Target, the methylated-DNA--[protein]-cysteine S-methyltransferase from Ideonella livida: MDAPLCALVLVVDTRDGRLRHVYVPGQRHAPVVEAVTEVPPTHPALQPAVAAVQAWWSGRGATDADPRLSTVGTPLQQAVWQALRAIPPGQTRTYGDVAAAVGRPRAVRAVAQAVARNPWLLLVPCHRVVGQDGTLTGFAAGLPLKQALLDWEGLPPG

Starting design, a 64-residue minibinder: SRYAASGRFLRVYIDVSVDLDPTDEEAREEVARRLKEFGLFPDPRERRRFIDRYLRVWRRAKAQ

Predicted starting complex, target first:
Amino acid sequence: MDAPLCALVLVVDTRDGRLRHVYVPGQRHAPVVEAVTEVPPTHPALQPAVAAVQAWWSGRGATDADPRLSTVGTPLQQAVWQALRAIPPGQTRTYGDVAAAVGRPRAVRAVAQAVARNPWLLLVPCHRVVGQDGTLTGFAAGLPLKQALLDWEGLPPG
Amino acid sequence: SRYAASGRFLRVYIDVSVDLDPTDEEAREEVARRLKEFGLFPDPRERRRFIDRYLRVWRRAKAQ
């Protein structure tokens, strides 16, 4: 099993200084990012994103750090991703729950596609969305990582 | 201007995971080394908590 929790790529757009992607190498729907300059995690432009990821791990999936996410996606995608951010760590919602939360209760398939195309793993918690019967069903970075993220959030403090 | 304009995006890769057949000691040492390499969790108490939690989740995943 490949590295389940801690192999991440963070991408900041220099035009607005905002976090454009958080992904795992080789995940489904991984971005093709051209015109990239590789930088260390200590680079000042990366600090808000790195701090938010560290806070996520320290807070067991909760963070109050502002990662400064880009404004991207269709109106439905943006609504779905915002609804995901409201799911507390250690909790899950069904795809139907998310569809209802965004005012589109009959559009579950379109909502599921928006969940799968989340640009920001961890920070927008698409791993907290599960099937009606509690099955994990799918995850862009693979079901083993989805389970590991849920396990991370469910471990007791200490 | 001295700025090389070809790079619109800045990218960082953070990999603190291990792909070894872990004993607890080997995995702890490698994760700690990678955390230091990437400048993550400089506070030793936060670092220990991360490593402890990482290994608990890792072992649960391997047992599946």
């Amino acid at each position: 099993m490949d590295a389940p929790l801690c192999a991440l790529v963070l991408v900041v757009d220099t035009r607005d200084g905002r976090l454009r992607h958080v992904y795992v190498p080789g995940q489904r729907h991984a971005p093709v990012v051209e015109a990239v300059t590789e930088v260390p995690p200590t680079h000042p432009a990366l600090q808000p994103a790195v701090a938010a990821v560290q806070a996520w791990w320290s807070g067991r999936g909760a963070t109050d750090a502002d990662p400064r996410l880009s404004t991207v996606g269709t109106p439905l995608q943006q609504a779905v991703w915002q609804a995901l951010r409201a799911i507390p760590p250690g909790q899950t919602r069904t795809y139907g729950d998310v569809a209802a939360a965004v005012g589109r209760p009959r559009a579950v398939r379109a909502v599921a596609q928006a969940v799968a195309r989340n640009p920001w793993l961890l920070l927008v918690p698409c791993h907290r969305v599960v099937g009606q019967d509690g099955t994990l069903t799918g995850f862009a970075a693979g079901l083993p990582l989805k389970q590991a993220l849920l396990d991370w959030e469910g471990l007791p403090p200490g | 201007s001295r700025y090389a304009a070809s790079g619109r995006f800045l990218r960082v890769y953070i990999d603190v995971s291990v792909d070894l057949d872990p004993t607890d000691e080997e995995a702890r040492e490698e994760v700690a080394r990678r955390l230091k390499e990437f400048g993550l969790f400089p506070d030793p108490r936060e670092r220990r908590r991360f490593i402890d939690r990482y290994l608990r989740v890792w072992r649960r995943a391997k047992a599946q």

The site had two adjoining parts. In one, the binder's strand paired through its backbone with the target's strand around L8 to V12 and with the stretch from A35 to V39. In the other, the binder's second helix lay across target L5, C6, W57, A148, W152 and L155, with binder F41 nearby on target Q54 and W57. All structures here were modelled, and every effect on binding was predicted from those models rather than measured. Each step mutated the parent sequence, meaning the best design up to then, and was compared with it.

In silico, V12T+G39M+K62D lowered affinity sharply. In the binder's strand, T12 kept the backbone hydrogen bond to target L10 and added a hydrogen bond to the backbone of target V39, but it put a hydroxyl among the nonpolar target residues L10, P41 and L46. Loop residue M39 only grazed the target, and position 62 had no lasting contact either way. The binder shifted, losing the contacts of its F38 with target P41 and of its L40 and F41 with target Q54. That displacement may have outweighed the new bond.

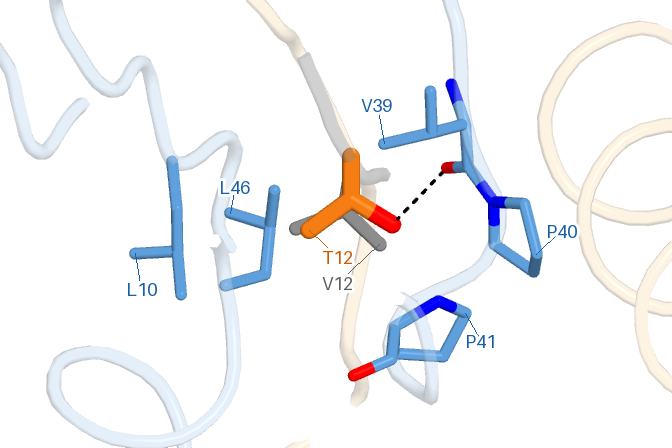
V12T beside target L10, V39, P40, P41 and L46, with the old side chain gray, the new one orange and target residues blue. In every panel, a dashed line is a polar contact in that particular model; only those that persist from model to model count as bonds in the text.

With V12I+F50G+R53T introduced, predicted binding weakened greatly. No reliable pose emerged, so only the old contacts offered clues. On the second helix, binder F50 had covered target C6, W57 and W152, while binder R53 had lain against target W152 and L155 and hydrogen-bonded to their backbone. Glycine removes the ring and tends to destabilize helices, and threonine lacks arginine's reach. Either seemed a likelier cause than the modest change at 12.

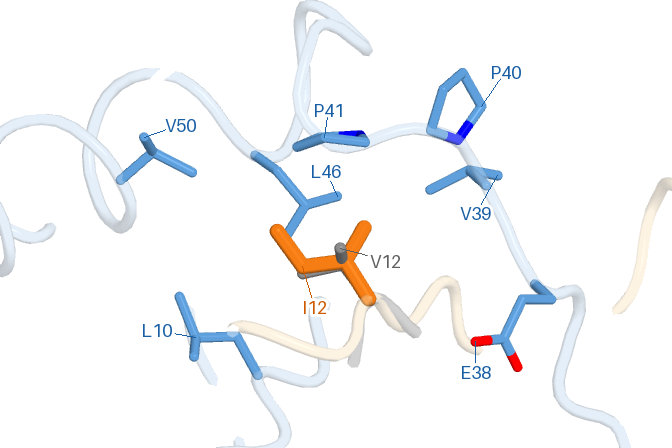
V12I among target L10, P40, P41, L46 and V50.

For Y3S+V57R, the affinity prediction was a steep decline from the parent sequence. Binder Y3, in the N-terminal loop, had hardly reached the target. Binder V57, however, had nestled among target L5, A148, D151 and W152, and arginine retained only D151 and W152, with no salt bridge to the aspartate. A long charged side chain probably fitted this mostly nonpolar spot poorly.

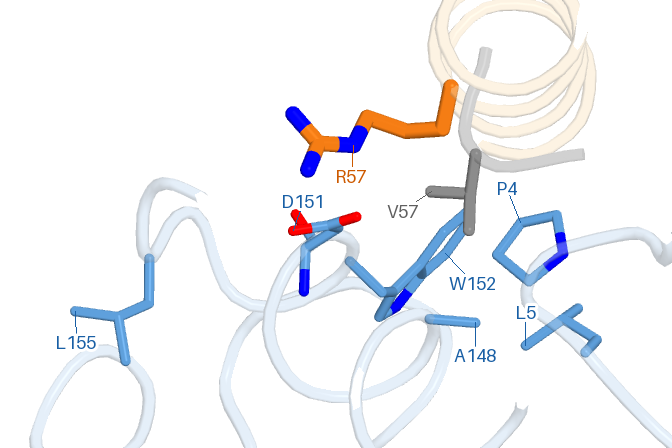
V57R with target L5, A148, D151, W152 and L155.

F38Y+A61M was expected to strengthen the complex. On the first helix, Y38 rested on target P41 just as phenylalanine had. Near the end of the second helix, A61 had only brushed target M1, whereas M61 packed against target A148, and binder Y54 picked up target W152. Methionine's flexible, nonpolar reach plausibly extended the hydrophobic interface, although the two mutations were not tested separately. This variant became the parent sequence.

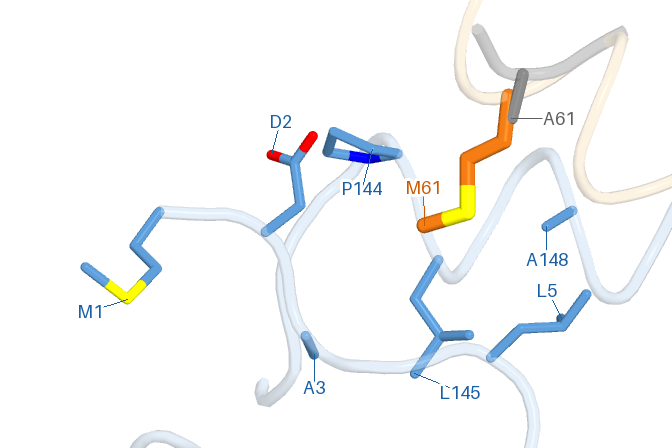
A61M near target M1, L5, P144, L145 and A148.

As for F9Y+D15T+F50M, modelled binding suffered badly. The complex had no dependable pose. In the parent sequence, binder F9 had lain over target V11, D13, V33 and V36, and binder D15 had touched target A7. Methionine at 50 stayed hydrophobic but gave up the flat ring that had met the target's tryptophans, which may have mattered.

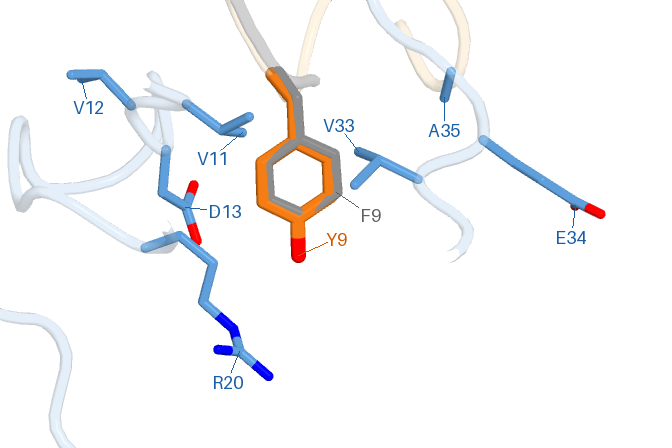
F9Y near target V11, D13, R20 and V33.

In silico, Y13I+D15N reduced affinity. Both positions lay on the binder's strand. Y13 had spanned target V9 and P25, while the shorter isoleucine reached only V9. N15 stayed on target A7 and gained a backbone hydrogen bond with target C6, which apparently did not compensate for the missing ring.

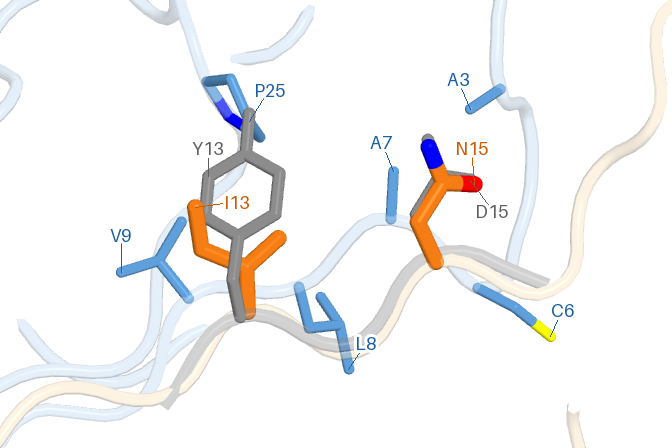
Y13I+D15N with target C6, A7, V9 and P25.

Once F41Y+R53E+Y54F went into the binder, predicted binding fell steeply. The model could not place this variant with confidence. Binder F41 had sat on target Q54 and W57, and binder Y54 on target L5, C6 and W152, and both kept a ring while gaining or losing a hydroxyl. The most drastic change was the charge reversal at 53, near the target's acidic D151 and backbone carbonyls, though its share of the loss was unknown.

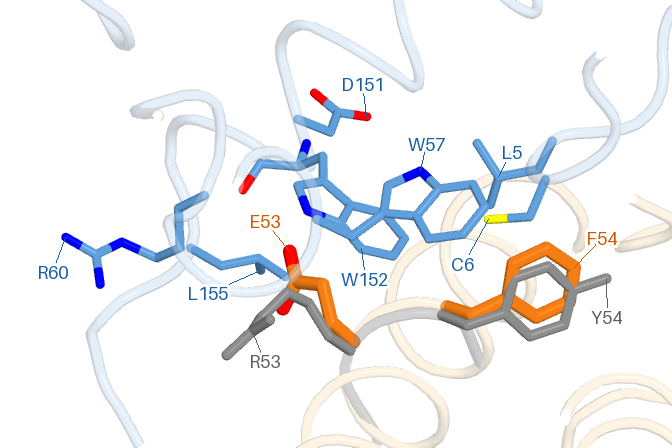
R53E+Y54F laid onto the parent sequence's pose, with target L5, C6, R60, D151, W152 and L155.

The computed affinity of L10F+L40V marked a decline from the parent sequence. In the strand, F10 kept leucine's contacts with target T14, T37, V39 and L46 and added H43 and A45, while loop residue V40 settled on target Q54. Those local gains did not explain the result. Farther off, binder F50 and Y54 both left target C6, so the added bulk may have disturbed the seating of the helix.

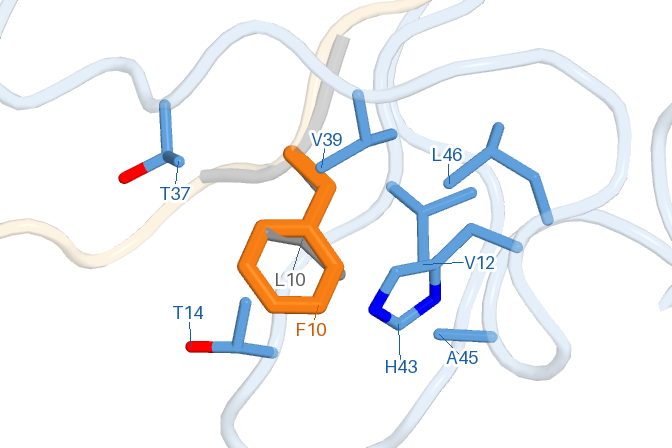
L10F among target T14, T37, V39, H43, A45 and L46.

R8F+L10V+R53N was expected to weaken the complex considerably. Just ahead of the strand, binder R8 had formed a salt bridge with target D13, which phenylalanine could not replace by packing on target T14 and T37. The smaller V10 lost target T37, and N53 kept target W152 and L155 but no longer reached target R60. The lost charge pair and shorter side chains could all have contributed.

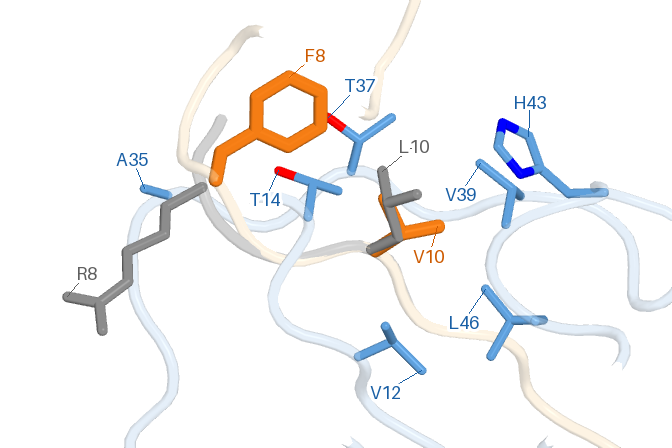
L10V+R8F with target V12, T14, T37, V39 and L46.

In the case of F41L+Y54D, predicted binding suffered heavily. The binder moved, and its residue 41 left target Q54 and W57 for P25 and G26. D54 held no stable contact where tyrosine had covered target L5, C6 and W152. Removing two aromatic anchors, and offering a carboxylate to a nonpolar surface, probably unseated the binder.

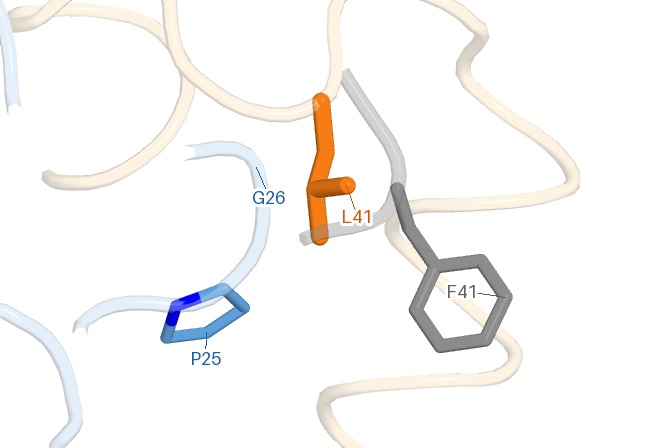
F41L by target P25 and G26, with the old binder laid onto the new pose.

In silico, S6I+F9A+F41R cut affinity drastically. No trustworthy pose was found. Binder S6 had been peripheral, but F9A stripped the ring from the target's V11 and V36, and F41R put a charge where a ring had met target W57. Hydrophobic packing was thus presumably lost in both parts of the site.

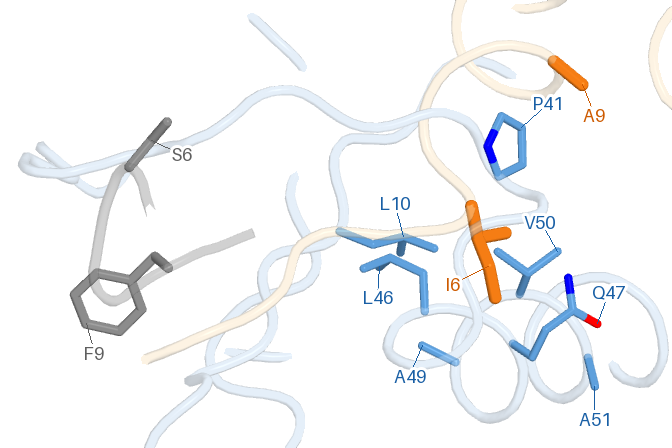
F9A+S6I laid onto the parent sequence's pose, with target L10, P41, L46 and V50.

With S17V+Y38R in the binder, predicted binding became much weaker. This variant also lacked a credible pose. Just past the strand, binder S17 had hydrogen-bonded to the backbone of target C6, something a valine side chain cannot do. Arginine at 38 removed the ring from target P41, and prolines often pack well against aromatic faces. Either loss could have been responsible.

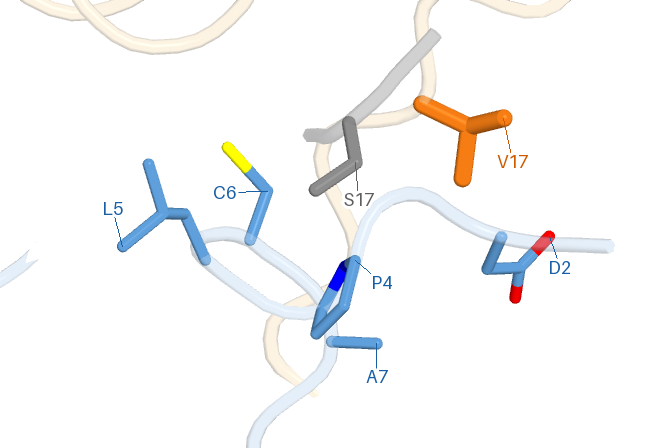
S17V beside target P4, L5, C6 and A7.

For F9Y+R11H+I14L, computed affinity declined from that of the parent sequence. All three lay in the strand. Y9 reached target R20 but lost V33, V36 and the backbone bonds to A35 and T37. H11 kept its backbone pairing but gave up target V36 and the salt bridge to target E38, while L14 gained packing on target L10 and P41. Looser pairing with the target's A35 to T37 stretch was one plausible cause.

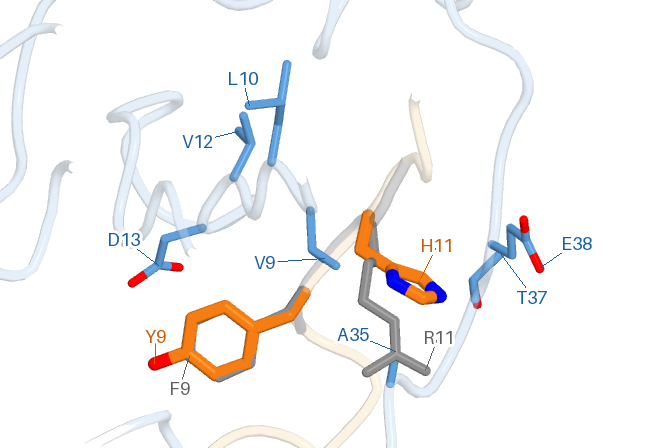
F9Y+R11H with target V9, D13, A35, T37 and E38.

S6D+R11T+V12L was expected to make the complex stronger. Binder D6 had no persistent contact. T11 lost the salt bridge to target E38 but kept target V11 and V36 and the backbone bonds to T37 and V39, so that charge pair appeared dispensable. L12 stayed on target P41 and L46, and binder V16 gained target W57. Threonine's preference for strands and leucine's fit may have helped, but the contacts did not clearly account for the gain. These mutations joined F38Y+A61M in the parent sequence.

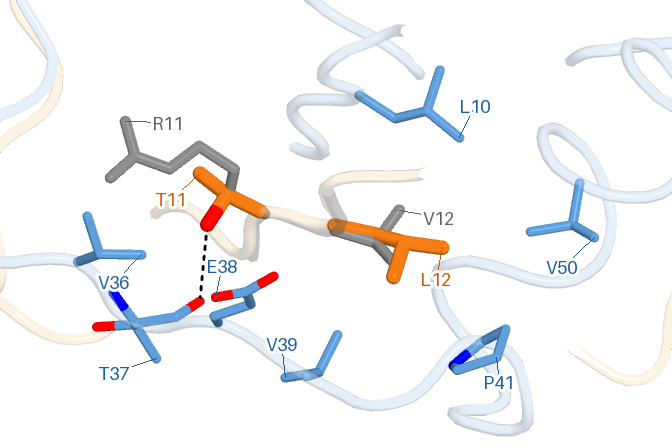
R11T+V12L with target L10, V36, T37, E38, V39 and P41.

When it came to I14L+F50N, modelled binding suffered severely. In the strand, L14 traded target W57 for L10. On the helix, N50 retained target W57 but lost C6 and W152, and binder S17 lost its hydrogen bonds to the target's backbone. A small polar amide was probably a poor filler for this aromatic patch, though I14L could have shared the blame.

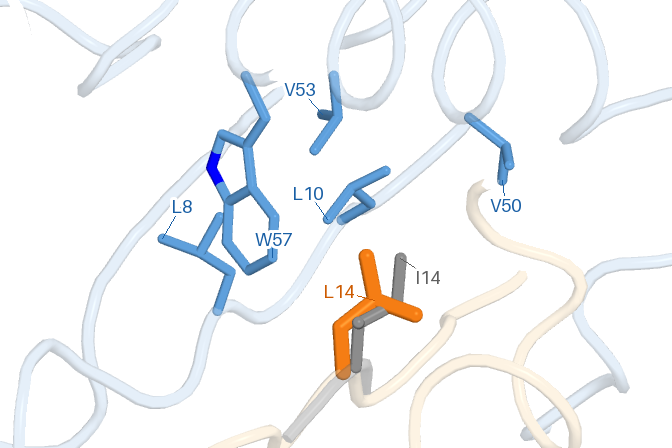
I14L among target L8, L10, V50, V53 and W57.

In silico, Y3H+F41L+R53E lowered affinity by a wide margin. The pose was too uncertain to interpret. Binder Y3 had made no regular contact, which pointed toward the other two mutations. Leucine removed the ring from target Q54, W57 and S58, and glutamate could not donate arginine's hydrogen bonds to the backbone of target W152, L155 and P156.

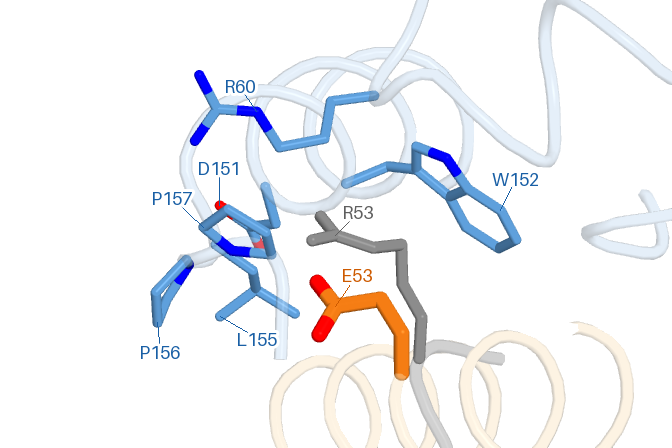
R53E laid onto the parent sequence's pose, with target R60, D151, W152, L155 and P156.

After Y3F+G7Y+F9R was introduced, predicted binding weakened markedly. Binder F3 stayed clear of the target, and Y7 packed on target T37. R9 kept target V11 and gained V36 and a backbone bond to T37, but brought its positive charge close to target R20, while binder R8 lost its salt bridge with target D13. Repulsion, or loop strain from replacing the glycine, may have outweighed the new contacts.

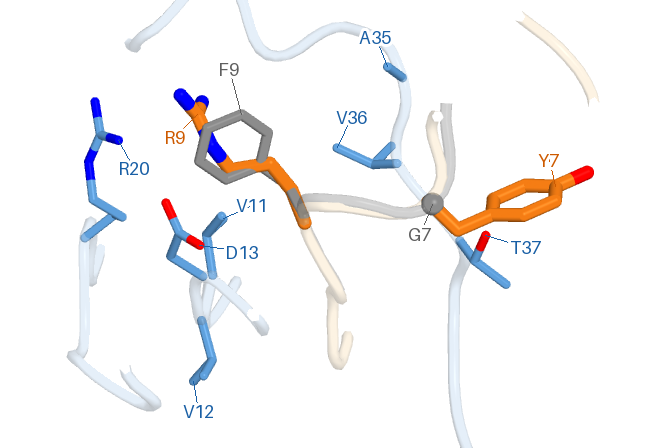
F9R+G7Y with target V11, D13, R20, V36 and T37.

The best design overall carried S6D+R11T+V12L+F38Y+A61M. It was predicted to bind far better than the starting design, with a confidently modelled interface.

Final sequence: SRYAADGRFLTLYIDVSVDLDPTDEEAREEVARRLKEYGLFPDPRERRRFIDRYLRVWRRMKAQ

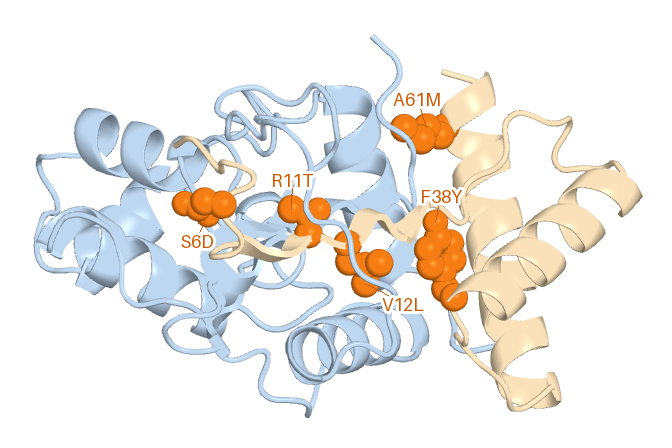
The whole final complex, with the target pale blue, the binder pale orange and side chains that differ from the start as orange spheres.

Since every step combined mutations, preferences at single positions remain inferences. The predictions favored a binder strand paired along the target's backbone, with R8 bridging to target D13, F9 over target V11, leucines at 10 and 12 against target L46, and Y13 reaching target P25. Threonine served at 11 without a salt bridge, and S17 hydrogen-bonded to the target's backbone just beyond the strand.

Elsewhere, they favored a ring at binder 38 on target P41, and aromatic F41, F50 and Y54 across the target's W57, C6 and W152. They also favored arginine at 53 for the backbone around target L155, compact nonpolar V57, and methionine at 61 reaching target P144 and A148. The changes to avoid, going by these models, were shrinking those rings, putting charged or small polar side chains on the hydrophobic patch, replacing R53, and accepting new local contacts at the cost of the binder's seating across both parts of the site.